# Fitting a nanobody to a DUF1902 protein

How does a binder hold on to a surface made largely of hydrocarbon? This site, on a DUF1902 domain-containing protein from Sphingomonadaceae, combines nonpolar helical side chains, a neighbouring strand and a few charges. Burying nonpolar groups releases ordered water, but the shapes must fit, and any polar atom buried with them needs a partner.

Target sequence: MRESFELKVHLDRDEDTGRWFVSSSDIPGLWLEADNPVALMERIASAAPELIELNLDEIVESCRARQDGVRVKEWKPTARPSIRPVFDSPLELAYV

Starting nanobody: EVQLVESGGGLVQAGGSLRLSCVASGIIISSNVLAWYRQPPGNERDWVATILAGATFYADSVKGRFTVSRDNAKNTLYLQMNSLEPEDTATYYCWDFTHMIWGQGTLVTVSS

This is the structural model for those sequences.
């Protein structure tokens, strides 16, 4: 199995302030906000490597559970993680 | 091995155009968040443009002059730079948010 290790991070927009924020994340402790989604993603990229490393055991266990019963015993913890942003508000609402 | 390699930089006169390429290997970029940054001599790295989920975003200093695009068949990110100014002189880097990797950079020099 050559599947990469994919972590979802949900980005949403606060209608009252117009700020963008992390509304949910596969990365424990990743709670960030910014004026726009580009700035928010920069902050995520800056913070995520450390949070992934600090919480790696929890992240690996969660990913194992999501493999739909496929044997994940061969999954290697050293696999390079990737981050999939999921936008829960329309990007045309963003101004950079 | 996962790599991003920029090319297309060089010396150009003010008012001219260049197209930068960033070729990815070891990854497929079709749904990634990709960006261009630049580092002017003696300064910090500045954001230039981002392409995500079909939307494009630009720094104010380059709006209307630069266009970011992606060719998924060639696994390549592009930056079309028009109406170049001396202030655009910098090393240009591509960046893949999804895999948290940078390219090595390509130098653009704009002379007056």
């Amino acid at each position: 199995m050559r599947e990469s290790f994919e972590l979802k991070v949900h980005l949403d927009r606060d209608e009252d302030t117009g700020r963008w924020f992390v509304s949910s994340s596969d990365i424990p402790g990743l709670w960030l906000e910014a004026d726009n989604p580009v700035a928010l993603m920069e902050r995520i990229a800056s913070a995520a490597p450390e949070l992934i490393e600090l919480n790696l055991d929890e992240i690996v266990e969660s990913c194992r559970a999501r493999q739909d019963g496929v044997r994940v015993k061969e999954w290697k913890p050293t696999a390079r993680p990737s981050i999939r942003p999921v936008f829960d508000s329309p990007l045309e609402l963003a101004y950079v | 091995e996962v790599q991003l390699v920029e090319s297309g930089g060089g010396l150009v006169q003010a008012g001219g155009s260049l197209r930068l390429s960033c070729v990815a290997s070891g990854i497929i970029i079709s749904s990634n968040v990709l960006a261009w940054y630049r580092q002017p001599p003696g300064n910090e790295r500045d954001w230039v443009a981002t392409i995500l989920a079909g939307a494009t975003f630009y720094a104010d200093s380059v709006k209307g002059r630069f266009t970011v695009s992606r060719d998924n068949a060639k696994n390549t990110l592009y930056l079309q730079m028009n109406s170049l100014e001396p202030e655009d002189t910098a090393t240009y880097y591509c960046w893949d948010f999804t895999h948290m990797i940078w390219g090595q950079g390509t130098l653009v020099t704009v002379s007056s």

Numbering is sequential along each chain, not an antibody scheme. All structures and outcomes here are computed, so real binding may differ. Each design modifies the incumbent, the best binder so far, and is compared with it.

1. With phenylalanine 97 changed to asparagine, the binder is predicted to grip the target far worse. In the binder's CDR3 loop, Phe97 rests against the target's Met41, Ile44, Ala45, Ile83 and Pro85, between helix and strand. The variant cannot be placed reliably, probably because a small polar amide is a poor filling for this greasy pocket. Phe97 stays.

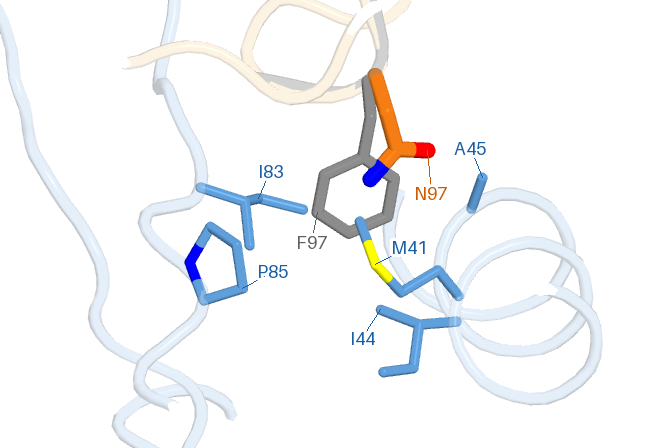
Phenylalanine 97 to asparagine, overlaid on the earlier pose near Met41, Ile44 and Ile83, with the old side chain gray, the new one orange and target residues blue. Here and below, any dashes link polar atoms that lie close in one sampled model; the text goes by what most predictions agree on, which may be fewer bonds.

2. The next substitution is phenylalanine 97 to tryptophan, and the predicted outcome is an improvement. Trp97 keeps the target's Met41, Ile44, Ile83 and Pro85, gives up Ala45, and hydrogen bonds to the Met41 backbone. An indole offers both a broad nonpolar face and an NH donor, which plausibly explains the gain. This becomes the incumbent.

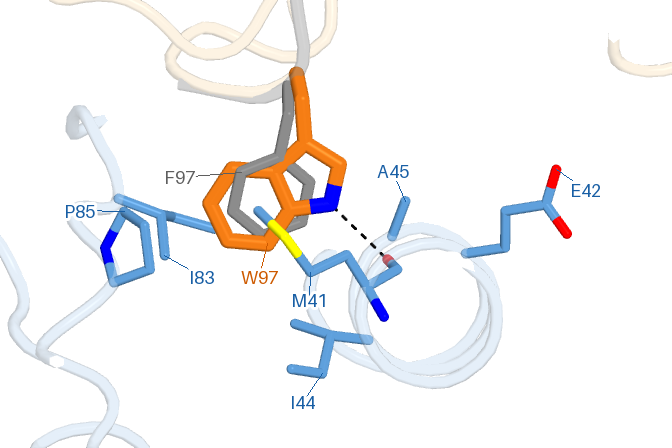
Phenylalanine 97 to tryptophan, with the target's Met41, Ile44, Ile83 and Pro85.

3. Swap leucine 52 for tryptophan and the binder is expected to be much weaker. Leu52, in CDR2, nestles among the target's Met41, Phe87 and Leu91. No dependable pose emerges with tryptophan, suggesting that the ring is too bulky for this spot. The incumbent stands.

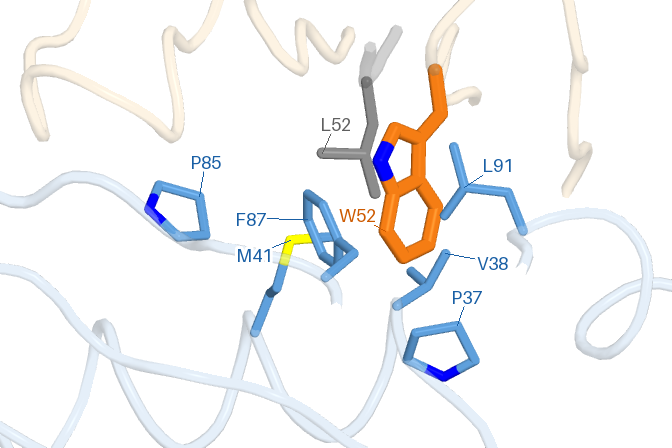
Leucine 52 to tryptophan, near the target's Met41, Phe87 and Leu91.

4. Against the target, the phenylalanine 57 to valine variant is predicted to perform far worse than the incumbent. The CDR2 ring of Phe57 spans the target's Val38, Leu91, Ala94 and Tyr95, while valine retains only Tyr95. It seems too short to bridge the patch, and it is dropped.

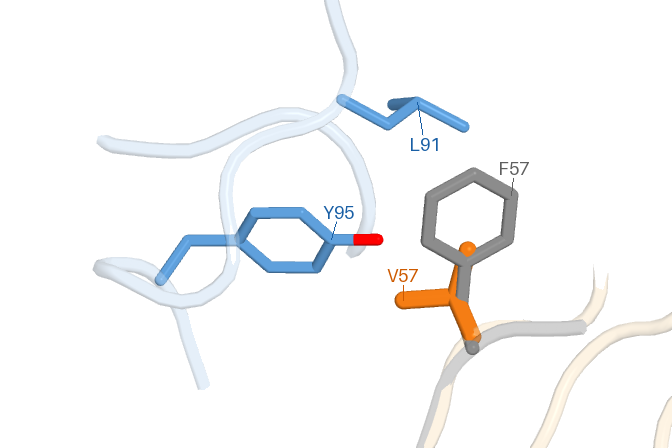
Phenylalanine 57 to valine beside the target's Leu91 and Tyr95, with the old binder overlaid on the new pose.

5. Here the binder carries tryptophan 97 to methionine and histidine 99 to asparagine, and it outperforms the incumbent in the prediction. Met97 loses the hydrogen bond and the strand contacts, lying instead along the target's helix at Met41, Glu42 and Ala45. Asn99 keeps the backbone hydrogen bond to the target's Arg80 but leaves Ser82. The binder's Tyr37 and Trp95 also settle against the target's Glu42. These trades do not clearly explain the gain, and neither substitution can claim it alone. Both carry forward.

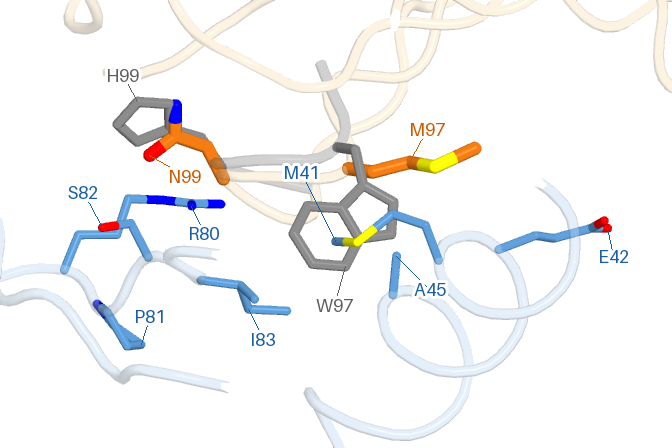
Tryptophan 97 to methionine and histidine 99 to asparagine, with the target's Met41, Glu42, Ala45 and Arg80.

6. With leucine 52 to valine, alanine 53 to glycine, methionine 97 to tryptophan and threonine 98 to asparagine, the modelled grip is better. Trp97 recovers its pocket and its bond to the target's Met41. Asn98 keeps threonine's backbone pairing with the target's Ile83 and adds a side-chain hydrogen bond to that same backbone. Val52 touches the target's Phe87 and Leu91 in place of Pro37, Val38 and Phe87, while Gly53 gives up only glancing contact. The credit belongs to the set, which becomes the incumbent.

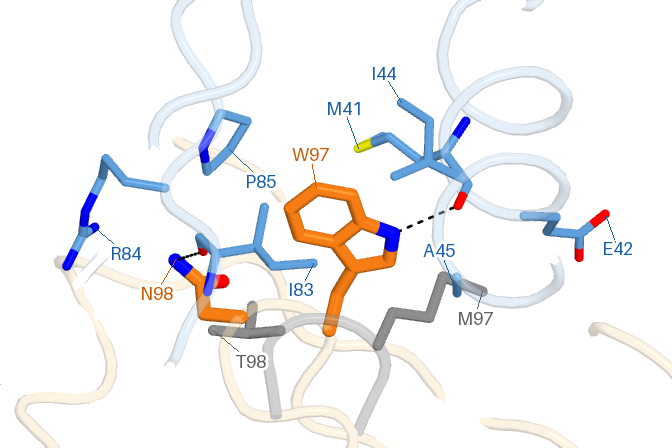
Methionine 97 to tryptophan and threonine 98 to asparagine, with the target's Met41, Ile44, Ile83 and Pro85.

7. The binder next takes serine 31 to glutamine, and the predicted outcome is essentially no change. Neither side chain at this CDR1 position makes lasting contact with the target, so the longer amide apparently has nothing to add. Ser31 remains.

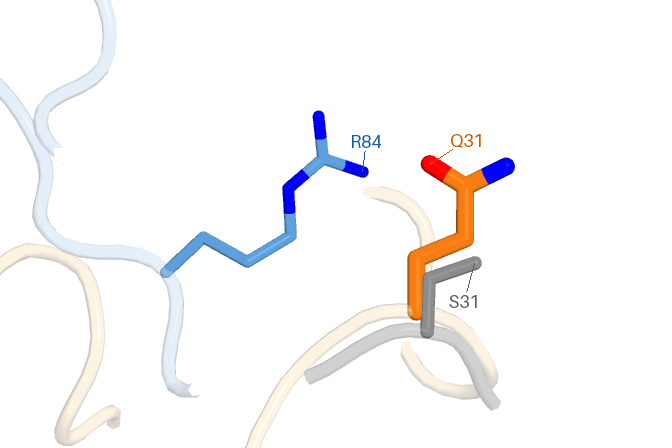
Serine 31 to glutamine, with the target's Arg84.

8. Swap in valine 33 to alanine, threonine 50 to serine, asparagine 98 to alanine and methionine 100 to leucine, and predicted binding ends up far weaker. Ala33 only grazes the target's Met41, which valine pressed against, and Ser50 stays marginal at Val38. Ala98 loses the side-chain bond to the target's Ile83. Leu100 keeps Pro49 and Ile83 and adds Ala45, but loses the backbone bond to Arg80. Several losses may be adding up, and the set is discarded.

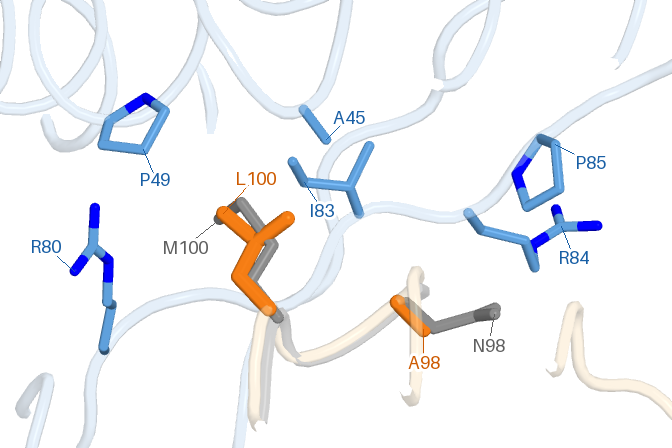
Methionine 100 to leucine and asparagine 98 to alanine, with the target's Ala45, Pro49, Arg80 and Ile83.

9. A variant combining threonine 50 to serine, phenylalanine 57 to methionine, asparagine 98 to isoleucine and asparagine 99 to glutamine is expected to fare far worse than the incumbent. It finds no trustworthy pose. The binder's Thr50 and Asn99 were only lightly engaged, so the likelier causes are losing the ring over the target's Val38, Leu91 and Ala94 and the amide bonded to Ile83. Nothing is kept.

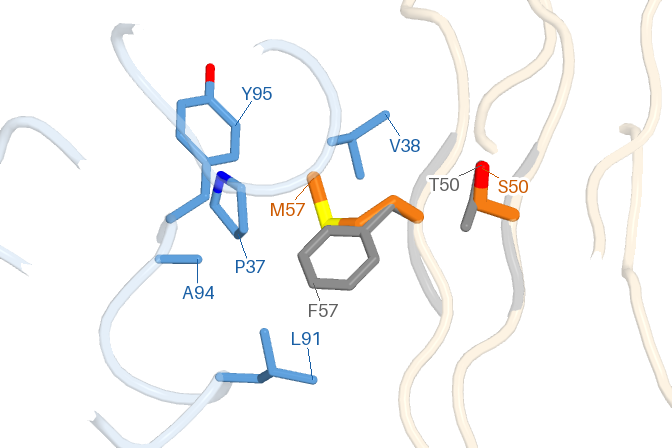
Phenylalanine 57 to methionine and threonine 50 to serine, overlaid on the earlier pose near the target's Val38, Leu91 and Ala94.

10. This design carries asparagine 32 to tryptophan and phenylalanine 57 to leucine, and it falls far below the incumbent in predicted binding. Trp32 reaches the target's Ser82, where asparagine had no stable contact. Leu57 holds the target's Val38 but lets go of Leu91 and Ala94. That loss echoes the valine design, although Trp32 could share the blame. Both are dropped.

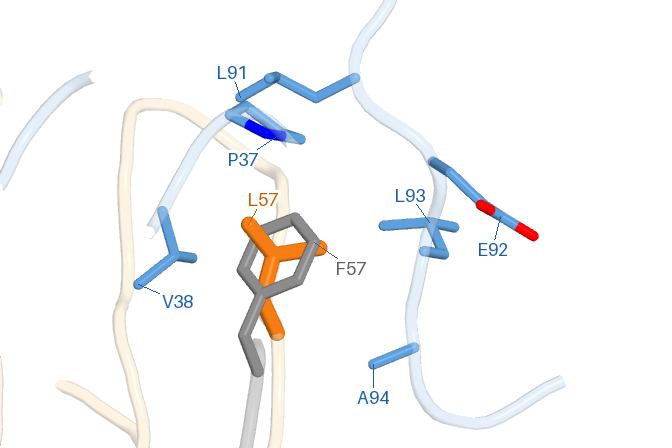
Phenylalanine 57 to leucine, with the target's Val38, Leu91 and Ala94.

11. With phenylalanine 57 to glycine and asparagine 99 to isoleucine, the binder is predicted to hold on far less well. Gly57 merely skims the target's Leu93 and Ala94, and the binder's Ala55 loses the target's Leu91. Ile99 remains peripheral, much like asparagine. Uncovering the nonpolar patch is the probable cost, and the incumbent stays.

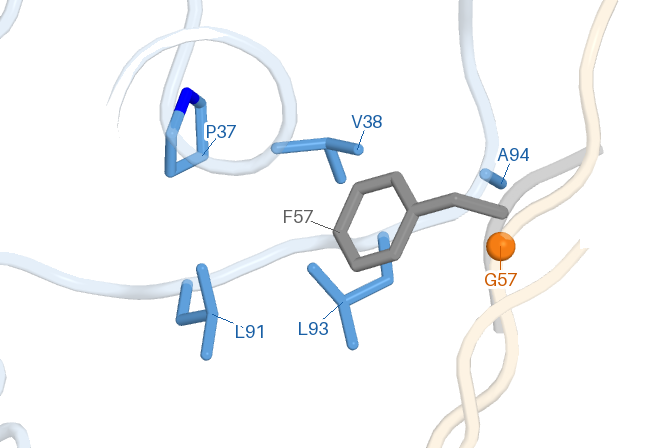
Phenylalanine 57 to glycine, with the target's Val38, Leu91, Leu93 and Ala94.

12. A single substitution follows, threonine 50 to glutamine, and the computed outcome is a steep decline. Thr50, in CDR2, only brushes the target's Val38, yet its replacement leaves no convincing pose. A longer polar side chain may crowd this nonpolar surface or disturb the binder's own packing. A light contact need not mean spare room, and Thr50 is retained.

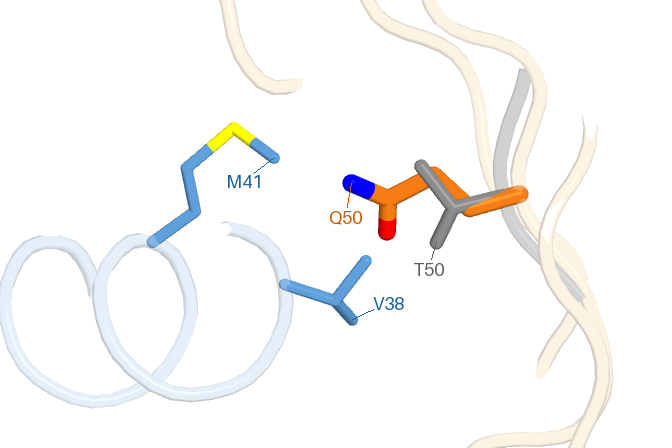
Threonine 50 to glutamine, overlaid on the earlier pose near the target's Val38 and Met41.

13. Swap serine 31 for glutamate and phenylalanine 57 for leucine, and the binder is predicted to be weaker. Glu31, like serine, makes no sustained contact. Leu57 again keeps the target's Val38 while losing Leu91 and Ala94, making it the more likely cause. The pair is set aside.

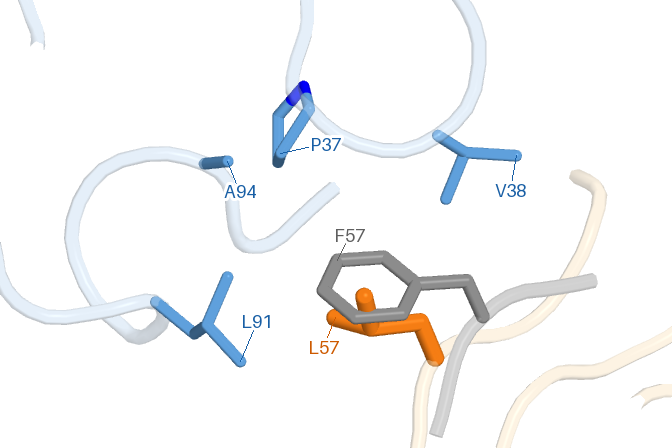
Phenylalanine 57 to leucine, near the target's Pro37, Val38, Leu91 and Ala94.

14. The variant with valine 52 to serine and methionine 100 to phenylalanine performs on par with the incumbent in the prediction. Ser52 nearly loses touch with the target's Phe87 and Leu91. Phe100 keeps the target's Pro49 and Ile83 and spreads onto Ala45, Ala48 and Ile52, but the backbone bond to Arg80 goes. Gains and losses may cancel, or both positions may simply be tolerant. The incumbent holds.

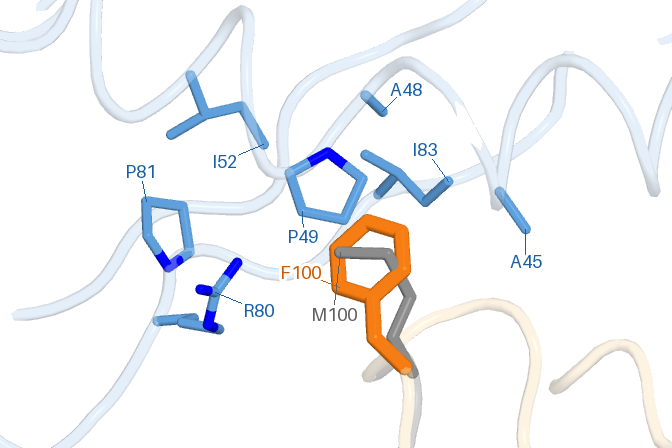
Methionine 100 to phenylalanine, with the target's Ala45, Ala48, Pro49, Ile52 and Ile83.

15. Now the binder carries phenylalanine 57 to tyrosine and methionine 100 to leucine, and it is expected to match the incumbent. Tyr57 keeps the target's Val38, trades Ala94 for Val96, and hydrogen bonds to the backbone of Leu91 instead of stacking against that residue. Leu100 preserves methionine's contacts, including the Arg80 bond, and adds Ala45. Keeping an aromatic ring at 57 appears sufficient here, but neither substitution is adopted.

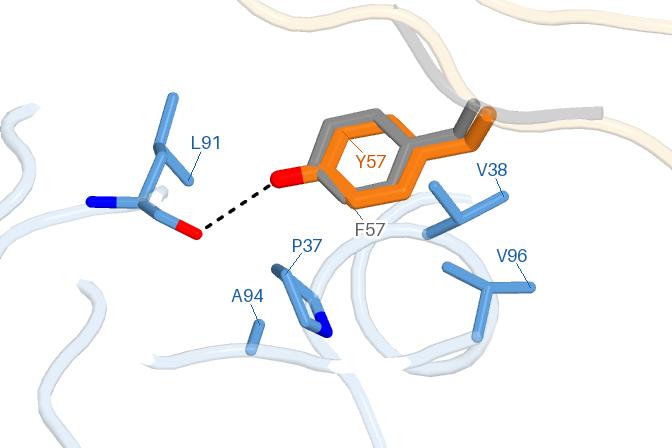
Phenylalanine 57 to tyrosine, with the target's Val38, Leu91, Ala94 and Val96.

16. With asparagine 98 changed to phenylalanine, the predicted grip is far worse. Phe98 retains the backbone pairing and lies against the target's Ile83, Arg84 and Pro85, but loses the side-chain hydrogen bond. Threonine lacked that bond too, so the contacts do not fully explain so large a fall. Perhaps a bulky ring suits this polar strand backbone poorly. Asn98 stays.

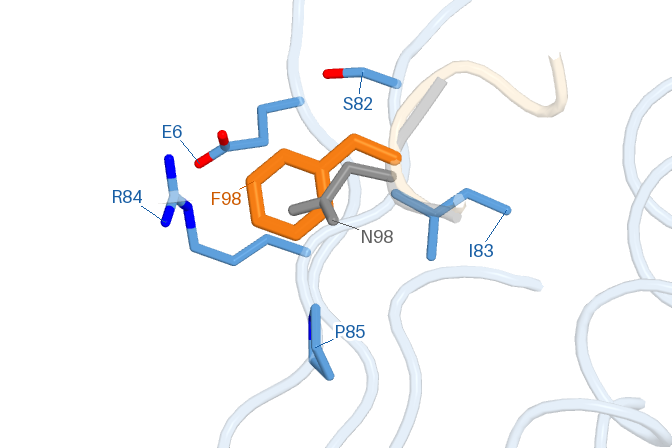
Asparagine 98 to phenylalanine, with the target's Ile83, Arg84 and Pro85.

17. The binder receives phenylalanine 57 to tyrosine, tryptophan 97 to arginine, asparagine 98 to glutamate and isoleucine 101 to leucine, and the predicted result is a sharp decline. No reliable complex emerges. Tyr57 was tolerated earlier, and Ile101 only grazed the target's Arg80. Suspicion falls on Arg97, which would bring charge into the nonpolar pocket, and Glu98, which cannot donate asparagine's hydrogen bond to the target's Ile83. The set is rejected.

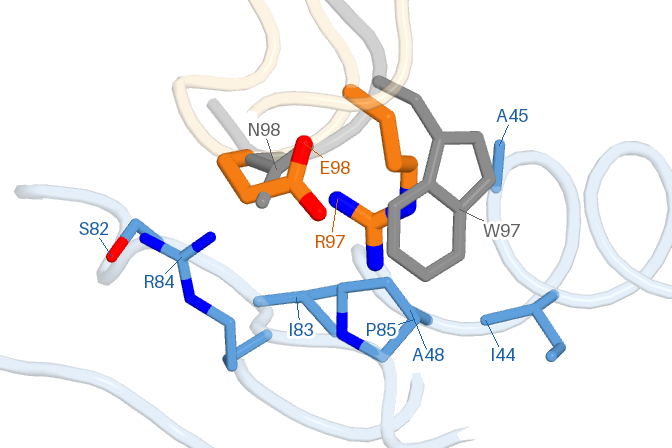
Tryptophan 97 to arginine and asparagine 98 to glutamate, overlaid on the earlier pose near the target's Ile44, Ile83 and Pro85.

The best binder overall is design 6, which has a confidently modelled interface and is predicted to bind far better than the start. It differs from the start at Val52, Gly53, Trp97, Asn98 and Asn99.

Final nanobody: EVQLVESGGGLVQAGGSLRLSCVASGIIISSNVLAWYRQPPGNERDWVATIVGGATFYADSVKGRFTVSRDNAKNTLYLQMNSLEPEDTATYYCWDWNNMIWGQGTLVTVSS

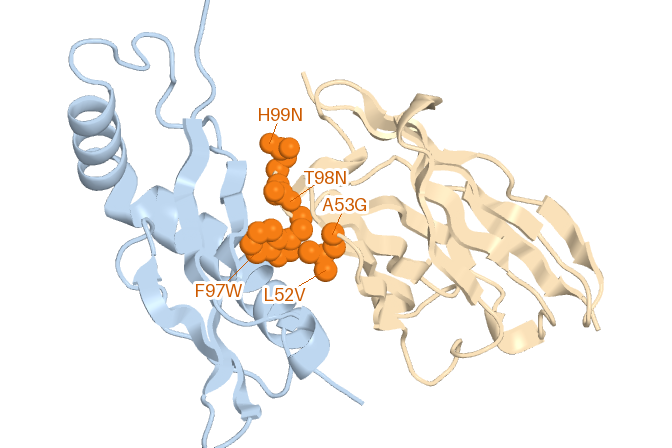
The final complex, with the target pale blue, the binder pale orange and side chains that differ from the start as orange spheres.

So what does this target want? The predictions favor a large nonpolar side chain at binder position 97, facing the target's Met41, Ile44, Ile83 and Pro85. Tryptophan adds a hydrogen bond there, though methionine also features in an improved design. They favor an aromatic ring at 57, over the target's Val38 and Leu91, and a compact polar residue at 98, ideally asparagine, pairing with the Ile83 backbone.

Around these, the preferred design has valine at 33 against the target's Met41, a modest side chain at 52 beside Phe87 and Leu91, and a hydrophobic one at 100 over Pro49 and Ile83. The binder's framework Tyr37 and Trp47, never varied, meet the target's Glu42 and Val38. The predictions argue against asparagine and probably charge at 97, nonaromatic residues at 57, large rings at 52 or 98, and glutamine at 50.